The target, cyanocobalamin reductase (cyanide-eliminating) from Dinophyceae, or possibly one domain of it: MGGSQSTFQGFHFKEDAFDAEEFQKALSAWLTPMCLDCSRPFLIGWYNQARGTTADGTQQIQGPDDAVAYAIYSVPGYLDVVIEHYARERPSTGFIDGATDAILAQLRQALPAELEAEVVNTDAGPPYYHVQTIGNVCAEDEHLEAKDVDGDDRDDWQEDLSDQLEETRDPKMWGTESEMRRKIFGVNVHPIWGGWYSYRALIVLRKATQASLPQPKPLAFLATEDKKRILAEYNLRHQLCLWRDLADSHPPEKRYSPEEFFFFTETSPDKRRRFLEMKAAHMKAVPPPRWP

The starting design, a 77-residue minibinder: DDDDDDDDDLTDEEIEKIKAYYKKNLGIDDEDALDALIEFARENRKKYRKYFKKNGGPPPFFFFGDSDKMNDALSDD

The predicted pose of the binder on its target:
Amino acid sequence: MGGSQSTFQGFHFKEDAFDAEEFQKALSAWLTPMCLDCSRPFLIGWYNQARGTTADGTQQIQGPDDAVAYAIYSVPGYLDVVIEHYARERPSTGFIDGATDAILAQLRQALPAELEAEVVNTDAGPPYYHVQTIGNVCAEDEHLEAKDVDGDDRDDWQEDLSDQLEETRDPKMWGTESEMRRKIFGVNVHPIWGGWYSYRALIVLRKATQASLPQPKPLAFLATEDKKRILAEYNLRHQLCLWRDLADSHPPEKRYSPEEFFFFTETSPDKRRRFLEMKAAHMKAVPPPRWP
Amino acid sequence: DDDDDDDDDLTDEEIEKIKAYYKKNLGIDDEDALDALIEFARENRKKYRKYFKKNGGPPPFFFFGDSDKMNDALSDD
């Protein structure tokens, strides 16, 4: 009888001997042809403890506290995958999610059944997960908040930025007595990609537990002046994408192309559809799906 | 309500700094393309302001990343 061993991209599932870092390598190898990658491993207990009882509409991850999980994120180049999917399937809506969901379906089929993996598109909720917390607890990226800015002038810098935000945030939209008008939102920055990436999915391996997995210290690679500029641009002018590339001390490996900049930030479904139709019309042959 | 949309407009000096950044980091050399990209980003800002006014606050997934859900929520349709 063939197929007696559970394998995935060279990874062999062994009862009593799950290796979260070896699975990470296999998952990454499966994802990278599609301009996706995965996070470092984390235990769902780390995420759930960090979220606690927060009432922001995000949910706890269900499963054993020591179950191993990963996030999946897109990197520059993913627009080509979205275009190829559009050319094949011509979805009327869900252009990014359509491509993502097709990939996740194939991943579910490829993963050994013994893992009892749950694969969730984090953009499609519910359930909604706080992807910034995922990146923080596994040290995949640096989660910046105002409190993370070091230096004697931090309080003055923070007050000045909060004043600028309050001037631009209409009380009718943000609340008349709300601290939200002054709130400096946190942002995640990746040591390889800067801000040029987006979380797309969560994988929970319900039968792969590794209580001994050491939790890394939160990642901290940004210089103080970079932190200030990133937080300011993210909060004041998010849509200009300047925040994605303000880590001068640690420049990103790759950025969105101008077409990716357009497509991933264009809010009109009709303009996004017209763009995809134009790209599909210029293809002489639609390539096959990139998954194995 | 359209008159209120101009409170946060970028100055000419800010626009030139943004263009310099896009040339350096996105590799865009054509001035018409730079003008179009700046105008595109300003229109997205107007859509954010319109959404906030209509719905009393930011979308629940604001700042989570580039997604269909975020973009569809900001659509006028």

The site was built mostly from target helices and loops. It offered hydrophobic side chains such as Trp174, Leu240, Leu242, Phe261 and Phe262, alongside polar and charged ones such as Asp123, Asp245, Thr265, Glu266 and Arg272. All structures and outcomes here were computed, not measured. The starting binder, which served as the first working design, could not be placed reliably on the target.

## Design 1: I18F and N71K

The I18F and N71K variant was predicted to be a weaker binder than the working design. It put an aromatic ring in the binder's second helix and a positive charge in its fourth. Neither version had a trustworthy pose, so contacts could not explain the loss, and the changes were dropped.

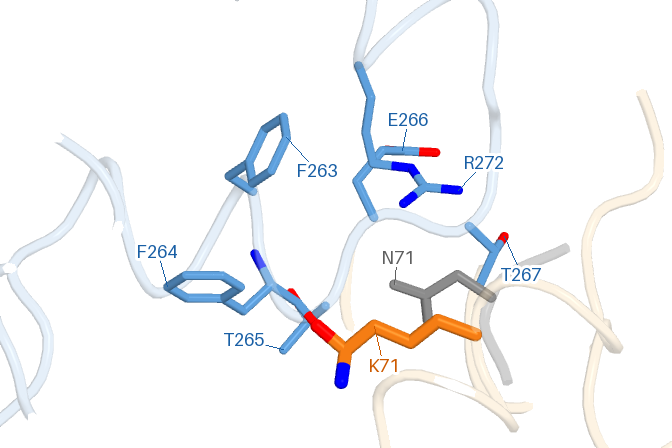
N71K, with the old side chain in gray, the new one in orange and target residues including Phe264, Glu266 and Arg272 in blue. Throughout, dashed lines are the polar contacts of just the one model drawn; the description keeps to bonds found in a majority of the models.

## Design 2: Y21F and N71K

When Y21F and N71K were introduced, the modelled complex was weaker. The same lysine came this time with the removal of a hydroxyl from the second helix. With the placement still uncertain and no test of Lys71 alone, neither change could be blamed, and the start stayed in place.

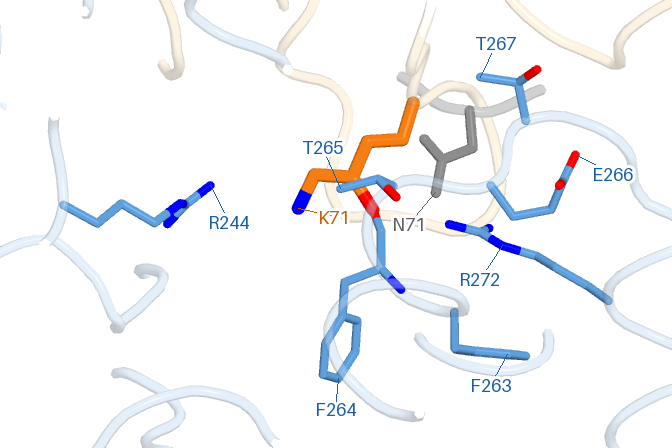
N71K near target Arg244, Phe264, Glu266 and Arg272.

## Design 3: L10M and L37A

Once the binder carried L10M and L37A, its predicted affinity fell. A loop leucine became a more flexible methionine, and a leucine in the third helix lost most of its side chain. Less hydrophobic bulk may have hurt, but there was no dependable pose to check this against. The pair was set aside.

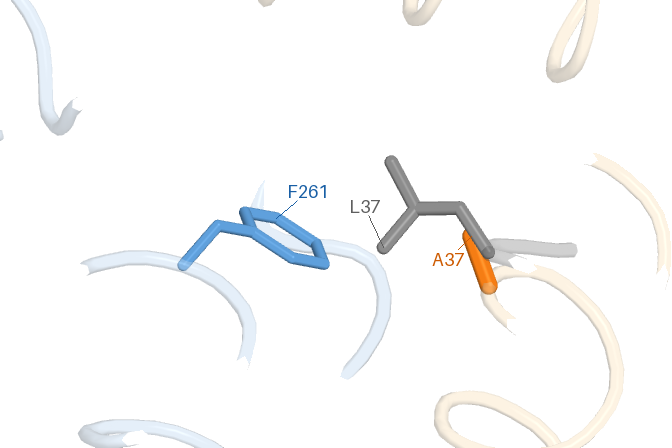
L37A beside target Phe261.

## Design 4: F52W and F63Y

With F52W and F63Y applied, binding was expected to be reduced. Both positions stayed aromatic, with a larger ring system in the third helix and an added hydroxyl in the following loop. The structures were too uncertain to supply a reason, and neither change was kept.

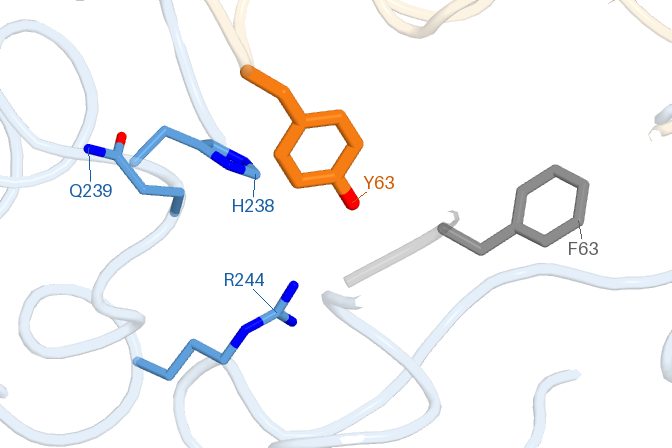
F63Y near target His238, Gln239 and Arg244, with the old binder laid onto the new pose.

## Design 5: N44F and F64N

The computed interaction between the target and the N44F and F64N variant suffered. The third helix traded an amide for a ring, while the loop made the opposite trade. No reliable contacts were available to separate the two effects, and the working design stood.

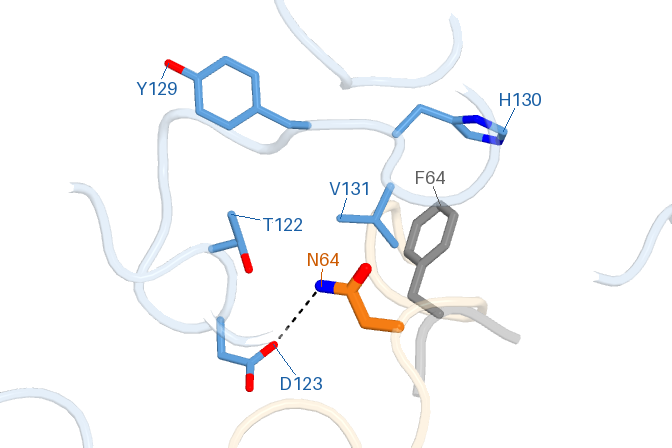
F64N among target Thr122, Asp123, Tyr129, His130 and Val131.

## Design 6: K47T and G57F

The K47T and G57F variant came out as a weaker binder in the prediction and was discarded. Threonine generally suits a helix less well than lysine, and replacing a loop glycine restricts the backbone. Either could have mattered, though the binder's position remained unresolved.

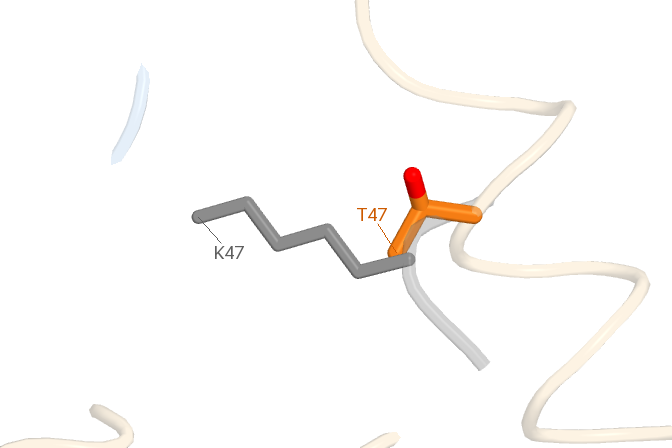
K47T, with the old binder laid onto the new pose and no target residue close enough to draw.

## Design 7: L26K and P58M

Introducing L26K and P58M weakened the predicted complex. A hydrophobic side chain in the second helix became charged, and a loop lost a rigid proline. Once more there was no settled interface to interpret, and the start remained the working design.

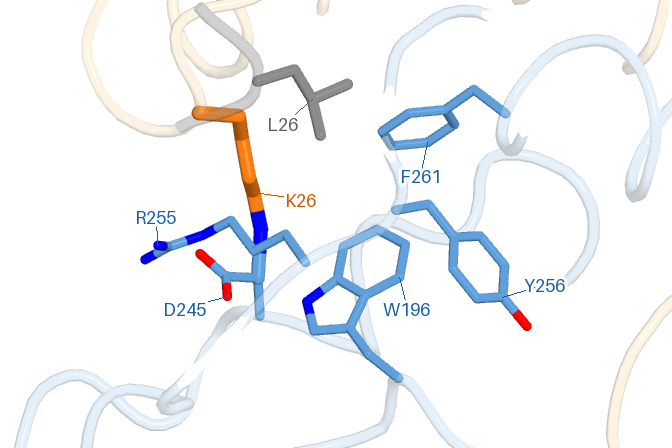
L26K near target Trp196, Asp245, Arg255 and Phe261.

## Design 8: F40Q and K53R

When the binder carried F40Q and K53R, its predicted affinity rose, and it took up a well-defined pose. In the third helix, the new Gln40 lay against target Phe262 and Glu266, with hydrogen bonds to Thr265, Glu266 and the backbone of Phe262. Further along the helix, Arg53 rested on target Met173.

A glutamine amide can both donate and accept hydrogen bonds, which plausibly suited this polar patch better than a phenyl ring. The changes arrived together, however, so neither earned the credit alone. Both entered the working design.

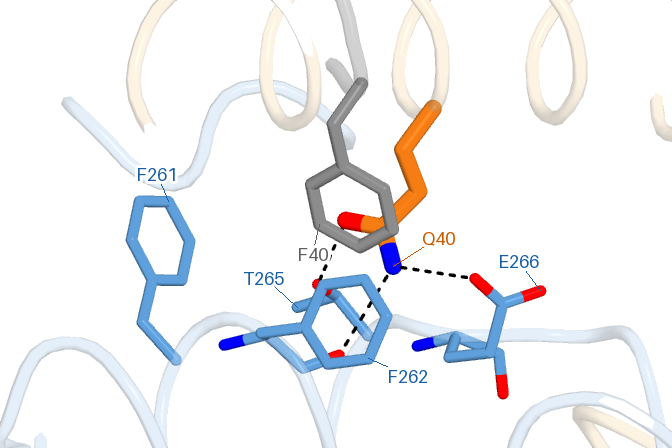
F40Q with target Phe261, Phe262, Thr265 and Glu266.

## Design 9: L26Q and Y48W

With L26Q and Y48W in place, predicted binding was greatly reduced. Binder Leu26 had nestled against target Trp196, Arg255 and Phe261, whereas binder Tyr48 had only grazed target Met173, His238 and Gln239. The variant could no longer be placed with confidence and was rejected.

A polar side chain may have fitted poorly among the aromatic rings around position 26, consistent with the earlier L26K design. The bulkier tryptophan could also have contributed.

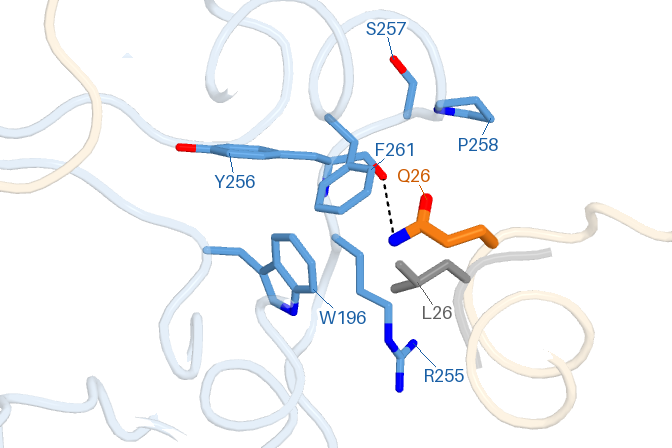
L26Q with target Trp196, Arg255, Pro258 and Phe261.

## Design 10: N25S and I28M

The modelled interaction suffered with N25S and I28M. In the second helix, Asn25 had made only glancing contact with target Asp245 and Arg255, while Ile28 in the next loop had leaned on target Pro258. Serine shortened the reach and methionine replaced a compact, branched shape. Either might have loosened the fit, but the new pose was too uncertain to tell. Neither change was carried forward.

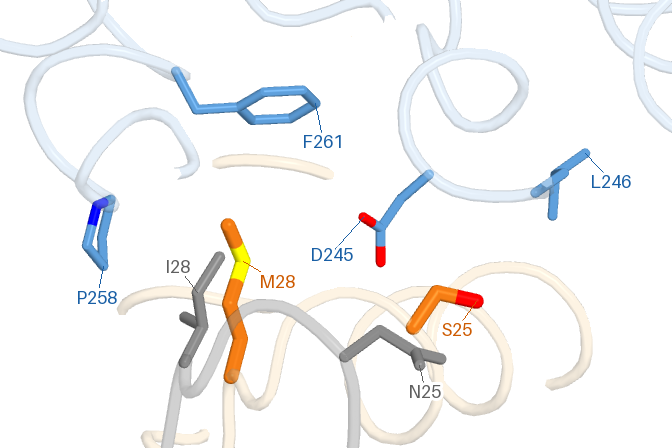
N25S and I28M with target Asp245, Leu246, Pro258 and Phe261.

## Design 11: Q40N and D68S

The Q40N and D68S variant was predicted to be a far weaker binder than the working design, and it lost its defined pose. Asparagine kept the amide of Gln40 but was one carbon shorter, perhaps too short for the hydrogen bonds to target Phe262, Thr265 and Glu266.

Asp68, in the binder's fourth helix, had hydrogen-bonded to the backbone of target Phe95, Ile96 and Asp97 and formed a salt bridge with Arg272. Serine removed a possible repulsion from Asp97, but also the carboxylate that probably held this network together. Either change could have caused the loss, and both were dropped.

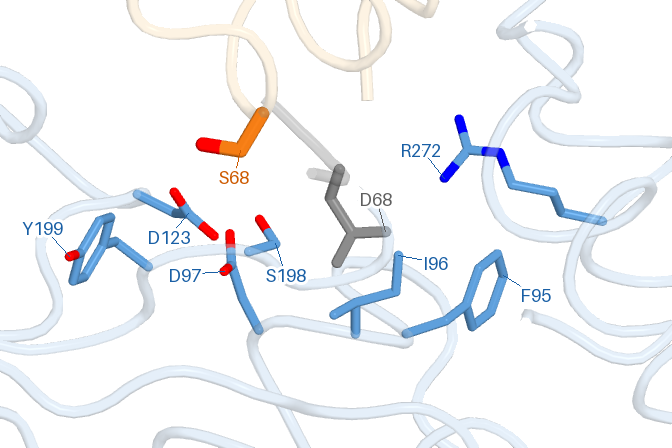
D68S near target Phe95, Ile96, Asp97 and Arg272, with the variant laid onto the earlier design's pose.

## Design 12: Y21F and N25R

When Y21F and N25R were introduced, the predicted complex was tighter. Binder Phe21 sat against target Leu242 and Asp245, just as the tyrosine had. Where Asn25 had hardly reached the target, Arg25 pressed against Asp245 and Arg255 and formed salt bridges with Asp245 and Asp248. Elsewhere, binder Asp66 gained a backbone hydrogen bond with target Ser198, and binder Leu37 lost contact with target Phe262.

Pairing a long, positive side chain with these aspartates seemed to outweigh the like charge of target Arg255 nearby, although N25R was never tested alone. Y21F had earlier been part of a losing pair, which left its own effect unclear. Both changes were kept.

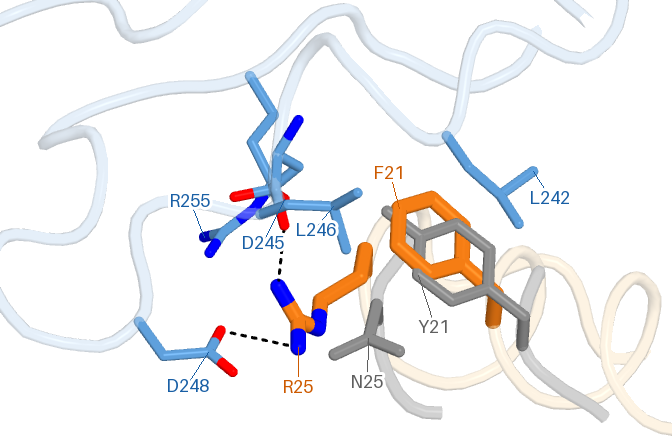
N25R and Y21F with target Leu242, Asp245, Asp248 and Arg255.

## Design 13: F52M and F64N

With the binder carrying F52M and F64N, its computed affinity rose. Met52 preserved the old phenylalanine's contact with target Trp174. In the binder's loop, Phe64 had merely brushed target Val131, Ser198 and Tyr199. Asn64 settled against Val131 and hydrogen-bonded to target Asp123 and the backbone of Thr122, while its own backbone paired with that of Tyr199.

Other contacts adjusted too. Binder Leu10 and Leu37 met target Leu240 and Phe262, respectively. Binder Asn44 lost a hydrogen bond to target Thr267, and binder Pro58 and Ser67 came away from target Trp174 and Asp123.

The small amide probably matched its polar surroundings better than a ring. Yet F64N had fared worse alongside N44F in the starting binder, so any benefit may have depended on context, and Met52 may have helped. Both changes joined the working design.

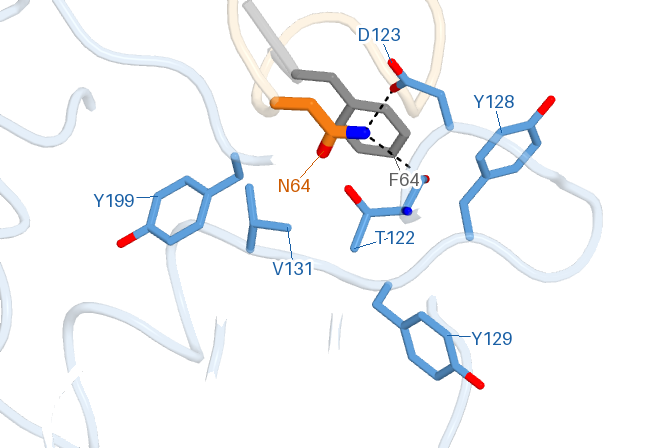
F64N with target Thr122, Asp123, Val131 and Tyr199.

## Design 14: I18M and K47Y

With I18M and K47Y applied, expected binding was sharply reduced. In the second helix, Ile18 had touched both target Leu240 and Leu242, but Met18 reached only Leu240. In the third, Tyr47 lay against target Thr267 without the hydrogen bond that Lys47 had made.

The pose also shifted, separating binder Arg25, Ala41 and Asn44 from target Arg255, Leu240 and Gln239, respectively. Binder Glu14 gained packing against target Arg237, and binder Lys17 found a salt bridge with target Glu233, though close to the positive Arg237. These gains apparently did not make up for the disturbed fit, and the changes were rejected.

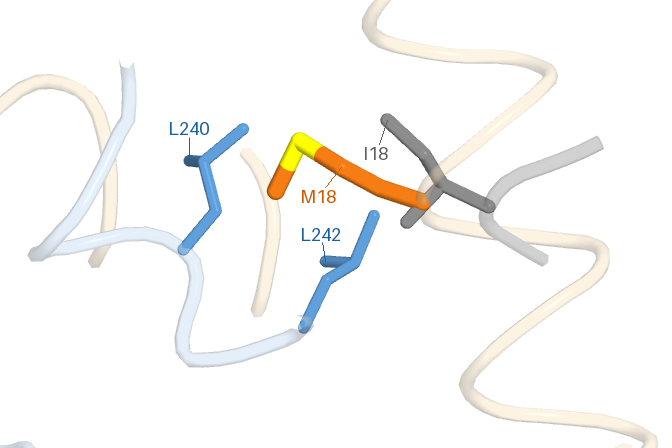
I18M with target Leu240 and Leu242.

## The final design

Design 13 was the best overall, carrying Y21F, N25R, F40Q, F52M, K53R and F64N. It was predicted to bind far better than the start, through a confidently modelled interface.

Its sequence: DDDDDDDDDLTDEEIEKIKAFYKKRLGIDDEDALDALIEQARENRKKYRKYMRKNGGPPPFFFNGDSDKMNDALSDD

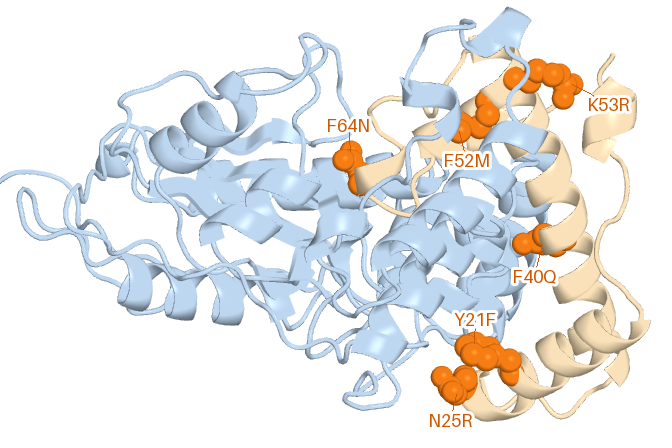
The whole final complex, with the target in pale blue, the binder in pale orange and side chains that differ from the start as orange spheres.

## What the target wanted

The predictions favored a hydrophobic face on the binder, with Ile18 and Phe21 over the target's Leu240 and Leu242 patch, Leu26 against Trp196 and Phe261, Ile28 on Pro258, and Leu37 on Phe261 and Phe262. Binder Met52 covered target Trp174.

Around that face, they favored polar side chains of suitable reach. These were a long cation at binder position 25 for target Asp245 and Asp248, glutamine at 40 for Thr265 and the Phe262 backbone, and a small amide at 64 for Thr122 and Asp123. Binder Lys47 supplied a hydrogen bond to target Thr267, and Asp68 a carboxylate for target Arg272 and the backbone from Phe95 to Asp97.

They disfavored designs that made position 26 polar, shortened Gln40 and Asp68, replaced Ile18 or Ile28 with methionine, or put bulkier aromatic side chains at 47 or 48. Because every change came with a partner, these preferences remained inferences from pairs.